Editing a nanobody against an archaeal DUF86 protein

The target was a DUF86 domain-containing protein from a Thermoprotei archaeon.

Target sequence: MGVLTSLAGSVEENVKGLEKLLETRGVEGVFTDFIAYNAALHMLQTCVQALIDMAFRVLSSLGEKPPDSYGEAAEALFRLGVLCRESRDKLKSMIGFRNILIHRYLELDHELLREILADKKFRDALKIAKEILEYAYQNGIDP

Starting nanobody, numbered sequentially along the chain: EVQLVESGGGLVQAGGSLRLSCVASGITGDLLDLAWYRQPPGNERDWVATIIFGRVYYADSVKGRFTVSRDNAKNTLYLQMNSLEPEDTATYYCWDNVNEIWGQGTLVTVSS

Predicted starting complex, target first:
Amino acid sequence: MGVLTSLAGSVEENVKGLEKLLETRGVEGVFTDFIAYNAALHMLQTCVQALIDMAFRVLSSLGEKPPDSYGEAAEALFRLGVLCRESRDKLKSMIGFRNILIHRYLELDHELLREILADKKFRDALKIAKEILEYAYQNGIDP
Amino acid sequence: EVQLVESGGGLVQAGGSLRLSCVASGITGDLLDLAWYRQPPGNERDWVATIIFGRVYYADSVKGRFTVSRDNAKNTLYLQMNSLEPEDTATYYCWDNVNEIWGQGTLVTVSS
Repeated sequence: MGVLTSLAGSVEENVKGLEKLLETRGVEGVFTDFIAYNAALHMLQTCVQALIDMAFRVLSSLGEKPPDSYGEAAEALFRLGVLCRESRDKLKSMIGFRNILIHRYLELDHELLREILADKKFRDALKIAKEILEYAYQNGIDP
Repeated sequence: EVQLVESGGGLVQAGGSLRLSCVASGITGDLLDLAWYRQPPGNERDWVATIIFGRVYYADSVKGRFTVSRDNAKNTLYLQMNSLEPEDTATYYCWDNVNEIWGQGTLVTVSS
């Protein structure tokens, strides 16, 4: 099993975990349970990190120089035709979200998390992972 | 490299308005996931507003008084500040969520 396939599996596992959490507790139920709240945050962060790792792996396999930032990695994937414009934008926002969680106010974290869960924005991680895998498959990447 | 330059700060009387600008350069792509923070004199930076996932989020302390807008053609983020109070006195900073880059700040002083 290749590295990209394993990382995409991690995205899928965490998206399924988020869906099960929401099915069991609903959006508001996540905010009333400290363990559920932190589990949701952790699963979201793990999805974002897996996507970042997939991006760097593809860029390395294409012989690209390492990007100077995660945002530049997302942009490079778009310029190389790996991601469509919408997926590039969503990946950049996911990176921004990850950075916000590290050093930000609870007020912002709660509003962002609530919307991500209510609108199921975390499902976009699967779409992005699939775009990266499709490209890799078509171009002989992921030994 | 991404660079952020704020402008529009100054002295204004309580109840007045100001419009701040943040001009971004070196950004590739067309969407700006940016934020406004402010640092009152002698205090830590406080979050003001963030644009992310195509939406704008505001701190409770500024909701209804401050509005963020964007001009993609100019790579500029705006902060319209209305009904200013002395407690809004601060250096206002633009922040790029994705690249983790701060601007240099613009000072807003609100007098009674």

Everything said here about structures and binding was drawn from computed predictions, not from measurements.

The first candidate carried D33N, in CDR1 of the binder, and it came out ahead of the starting design in the prediction. Asp33 had formed a hydrogen bond with target Ser93, and Asn33 formed one too, so the contacts alone did not explain the gain. Asparagine is nearly the same shape as aspartate but has no charge. One possible reading is that a neutral amide served the serine while costing less to withdraw from water. This candidate became the current lead.

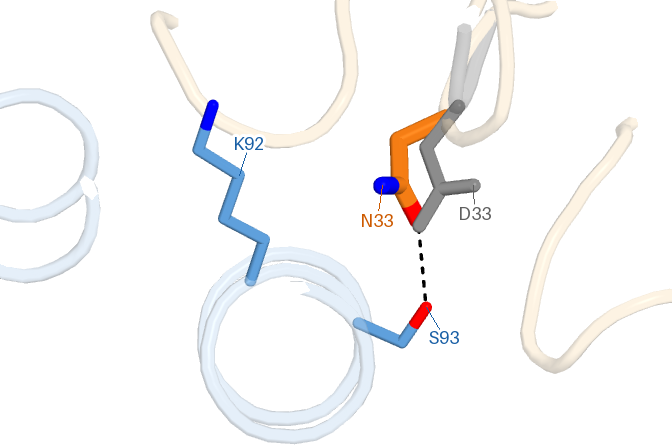
The D33N edit with target Lys92 and Ser93, with the old side chain in gray, the new one in orange and the target's residues in blue. These views use one predicted model apiece and draw its polar contacts as dashes; the text counts only contacts that most of the models share.

The next edit, G29S, also in CDR1, was predicted to be neutral. Gly29 had made no stable contact with the target, whereas Ser29 formed a hydrogen bond with target Asp89. A bond at an exposed site often just replaces one to water, which may be why this one brought no net benefit. The current lead kept its glycine.

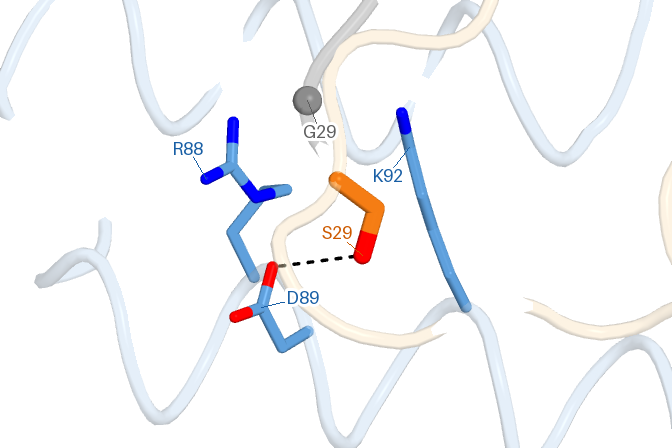
The G29S edit with target Arg88, Asp89 and Lys92.

With A59G, in CDR2, the candidate ranked about level with the current lead. Ala59 had only grazed target Glu107, and the same was true of Gly59. The methyl group apparently contributed little to the interface, and the edit was not kept.

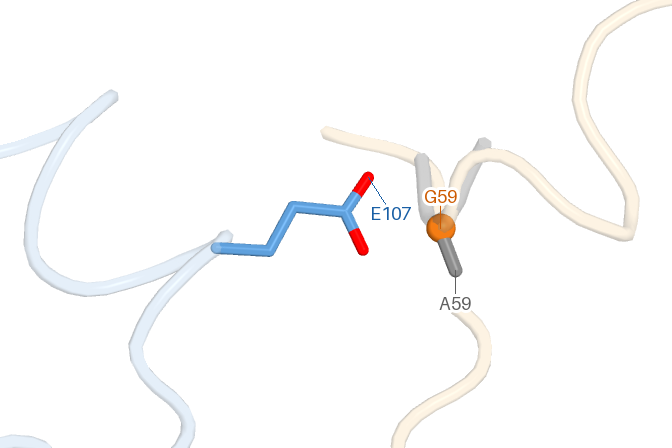
The A59G edit with target Glu107.

Predicted affinity increased with N97L, in CDR3. Binder Asn97 had rested against target Gly96 and Ile100, with a backbone hydrogen bond to target Asn99, and Leu97 preserved this arrangement. The likely difference was chemical. A helical glycine beside an isoleucine presents a largely nonpolar patch, which suits a hydrocarbon side chain better than an amide.

Contacts also changed elsewhere. Binder Asp30 gained packing against target Arg85 and a salt bridge to Arg88, though it also came near the like-charged Asp89, while binder Tyr37 and Arg45 lost contact with target Tyr105. The current lead now carried D33N/N97L.

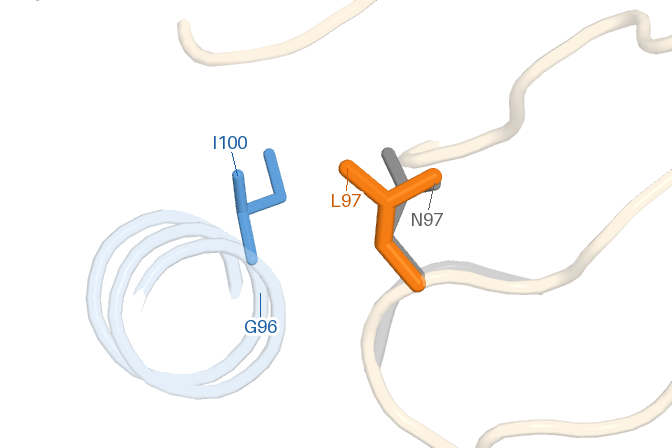
The N97L edit with target Gly96 and Ile100.

At the neighboring position, V98M made the modelled interface deteriorate sharply. Val98 had packed against target Lys92 and formed a backbone hydrogen bond with target Asn99. Met98 retained both and reached target Gly71 as well, but binder Asp30 lost its contacts with target Arg85 and Arg88. The local contacts did not account for so large a drop. Perhaps the longer, more flexible methionine fitted poorly where the compact valine had sat, disturbing CDR1 in turn. Valine stayed.

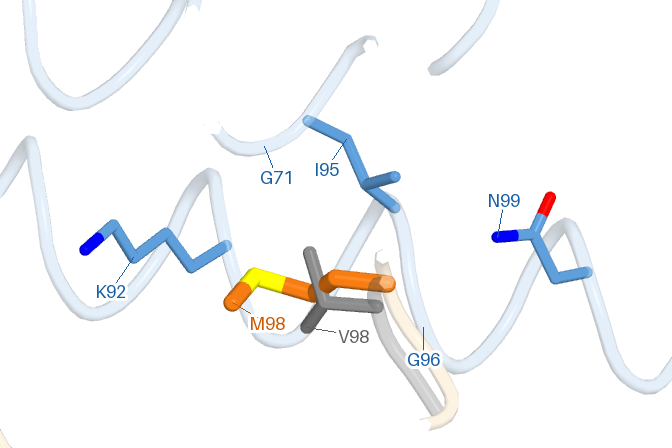
The V98M edit with target Gly71, Lys92, Ile95, Gly96 and Asn99.

N99D, one step further along the binder's CDR3, was predicted to be beneficial. The binder's Asn99 had formed a hydrogen bond with target Ser69. Asp99 kept it and added one to the backbone of target Gly71. These residues lie at the start of a helix, where free backbone NH groups and a partial positive charge commonly welcome a carboxylate, and this probably explained the gain.

Elsewhere, hydrogen bonds appeared between binder Thr28 and target Lys92, the binder's Asp30 backbone and target Asp89, and binder Tyr37 and target Glu107. The salt bridges from binder Asp30 to target Arg88 and from binder Lys63 to target Glu111 were lost. The current lead became D33N/N97L/N99D.

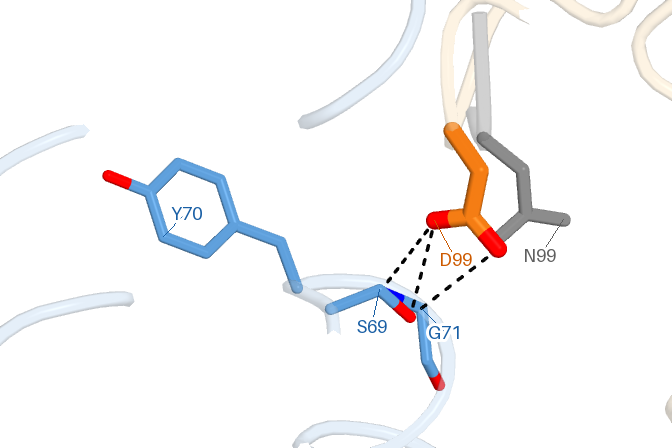
The N99D edit with target Ser69, Tyr70 and Gly71.

The candidate with Y57K, in CDR2, ranked lower than the current lead. Tyr57 had lain across target Glu111, Leu112 and Glu115 and formed a hydrogen bond with Glu115. Lysine might seem a natural partner for these glutamates, yet Lys57 made no salt bridge. It instead bonded to the backbone of target Leu108 and touched Asp109, and binder Ile52 also lost its hold on target Leu112. The broad ring seemed to be worth more here than a positive charge, and it was retained.

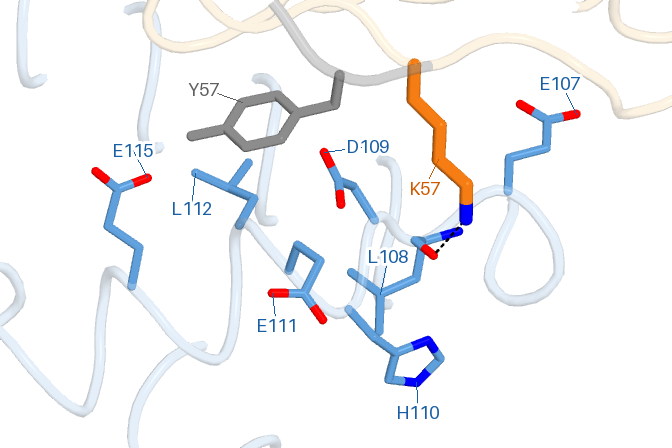
The Y57K edit with target Leu108, Asp109, Glu111, Leu112 and Glu115.

Back in CDR3, L97Q came out behind in the prediction. Gln97 kept the backbone bond to target Asn99 and the contact with Ile100, but lost leucine's packing against Gly96. The binder also shifted on the target, and its Thr28 lost the hydrogen bonds to target Glu75 and Lys92. Both asparagine and glutamine had now fared worse than leucine here, supporting the inference that this patch preferred a nonpolar partner. Leu97 remained.

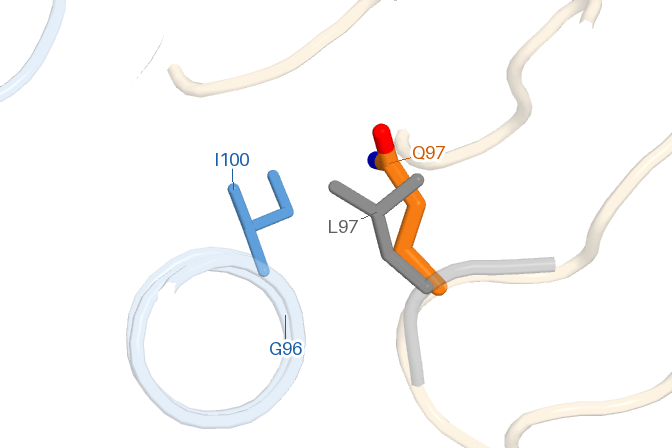
The L97Q edit with target Gly96 and Ile100.

G29W, in CDR1, was predicted to be deleterious. In the current lead, Gly29 lightly brushed target Glu75, Arg88, Asp89 and Lys92, whereas Trp29 found no lasting contact. Binder Thr28 lost hydrogen bonds to target Glu75 and Lys92, and binder Asp30 stopped packing against target Arg85. Since serine had been tolerated, the trouble was probably the bulk of tryptophan rather than a strict need for glycine. The edit was dropped.

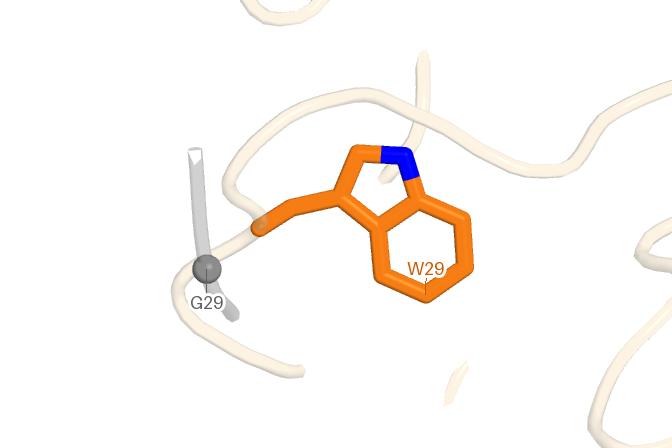
The G29W edit, with the old binder superimposed on the new pose and no target residue near enough to be drawn.

Predicted affinity decreased with F53N, in CDR2. Phe53 had packed against target Ser93, Met94, Phe97, Leu112 and Ile116, a mostly hydrophobic surface spanning neighboring helices, and had made a backbone hydrogen bond with Ser93. Asn53 merely touched Ser93. A small polar side chain presumably could not cover this surface, and binder Tyr37 lost its contacts with target Glu107 as well. The current lead was unchanged.

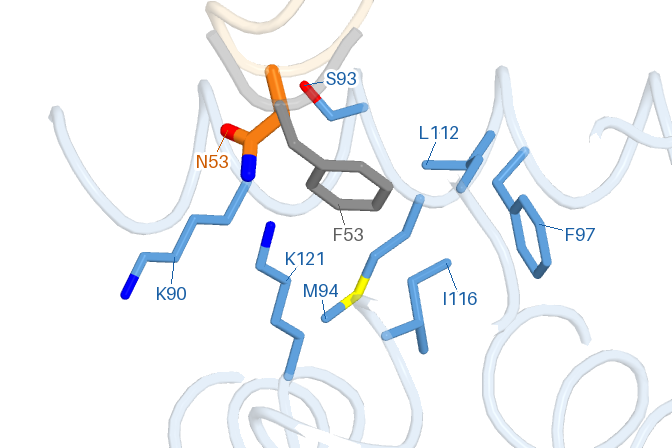
The F53N edit with target Ser93, Met94, Phe97, Leu112 and Ile116.

The charge reversal D99R, in CDR3, ranked lower. The hydrogen bonds from Asp99 to target Ser69 and the Gly71 backbone disappeared, and Arg99 placed its positive charge near target Lys92. Binder Thr28 also lost contact with target Glu75. Arginine's side chain donates hydrogen bonds and is poorly suited to accepting them, so the result fitted the idea that this helix end wanted a short acceptor, preferably a negative one. Aspartate was kept.

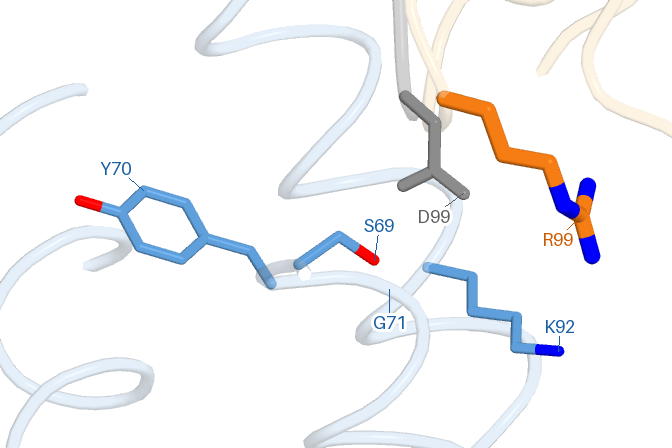
The D99R edit with target Ser69, Tyr70, Gly71 and Lys92.

T28G, in CDR1, left predicted affinity essentially unchanged. Thr28 had packed against target Glu75 and formed hydrogen bonds with Glu75 and Lys92. Gly28 retained only the backbone bond to Lys92, while the backbone of binder Gly29 picked up a bond to Glu75. The main chain apparently could compensate for the missing side chain, so the loss of Thr28 contacts in earlier candidates need not have caused their decline. With nothing gained, threonine stayed.

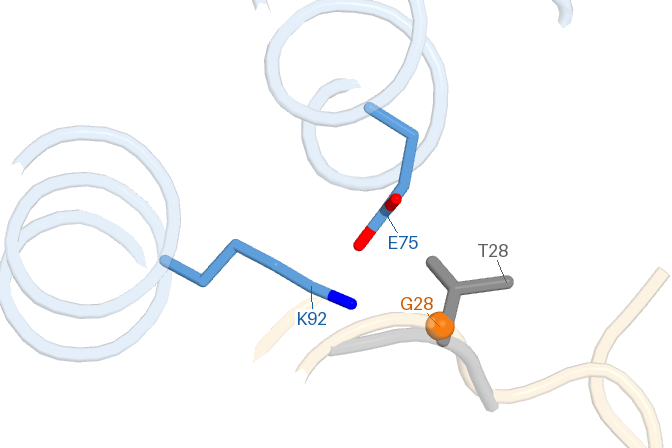
The T28G edit with target Glu75 and Lys92.

The modelled interface deteriorated with Y57T, in CDR2. Thr57 touched only target Asp109, giving up the tyrosine's contacts with Glu111, Leu112 and Glu115, and binder Phe53 also lost contact with target Leu112. Threonine has a hydroxyl but lacks tyrosine's reach and flat face. Together with the lysine result, this suggested that the position needed a ring to lie along the helix. Tyr57 was retained.

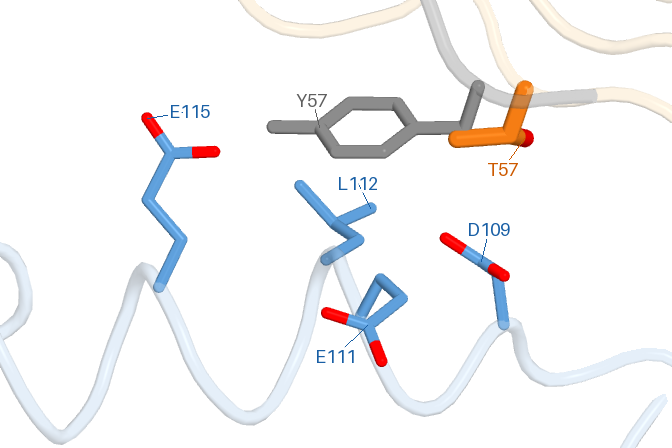
The Y57T edit with target Asp109, Glu111, Leu112 and Glu115.

The conservative edit L31I, in CDR1, was predicted to be deleterious. Leu31 had packed against target Asp89, but Ile31 made no consistent contact, and binder Leu32 touched Asp89 instead. Binder Thr28 lost its bonds to target Lys92, and binder Asp30 its packing against target Arg85. Isoleucine branches closer to the backbone than leucine, which may have altered how the loop sat. The edit was not adopted.

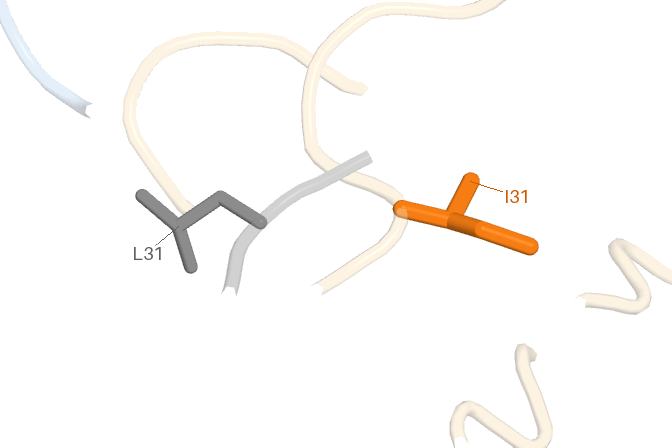
The L31I edit, with the old binder superimposed on the new pose and no target residue near enough to be drawn.

F53I, in CDR2, came out behind the current lead in the prediction. Ile53 touched only target Lys121, having lost the backbone bond to Ser93 and all the packing that phenylalanine had made. As with asparagine, binder Tyr37 lost contact with target Glu107. Hydrophobic character alone was therefore not enough, and the size and shape of the aromatic ring probably mattered. Phenylalanine stayed.

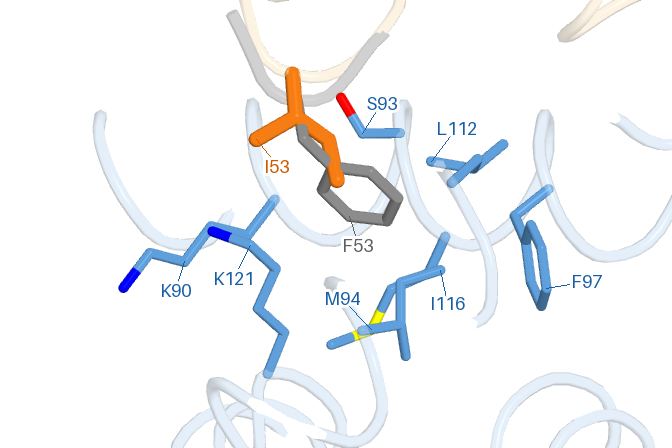
The F53I edit with target Ser93, Met94, Phe97, Leu112, Ile116 and Lys121.

The best design overall was D33N/N97L/N99D. It ranked far higher than the starting nanobody, and its interface was predicted with confidence.

Final sequence: EVQLVESGGGLVQAGGSLRLSCVASGITGDLLNLAWYRQPPGNERDWVATIIFGRVYYADSVKGRFTVSRDNAKNTLYLQMNSLEPEDTATYYCWDLVDEIWGQGTLVTVSS

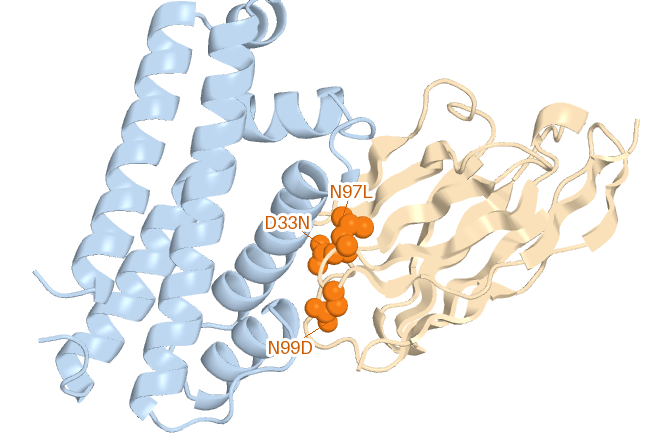
The whole final complex, with the target in pale blue, the binder in pale orange and the side chains that differ from the start as orange spheres.

For this target, the predictions favored aromatic rings in CDR2, with binder Phe53 on the hydrophobic surface around target Met94, Phe97, Leu112 and Ile116, and binder Tyr57 along target Glu111, Leu112 and Glu115. In CDR3 they favored a nonpolar leucine at position 97 against target Gly96 and Ile100, a compact valine at 98 beside target Lys92, and an aspartate at 99 bonding to target Ser69 and the Gly71 backbone. In CDR1 they favored a neutral asparagine at 33 for target Ser93, leucine at 31 against target Asp89, and a small residue at 29. Binder positions 28 and 59 tolerated trimming to glycine.

The predictions weighed against replacing either ring with a nonaromatic side chain, and against an amide at binder position 97, a positive charge at 99, bulk at 29, isoleucine at 31 and, most strongly, methionine at 98.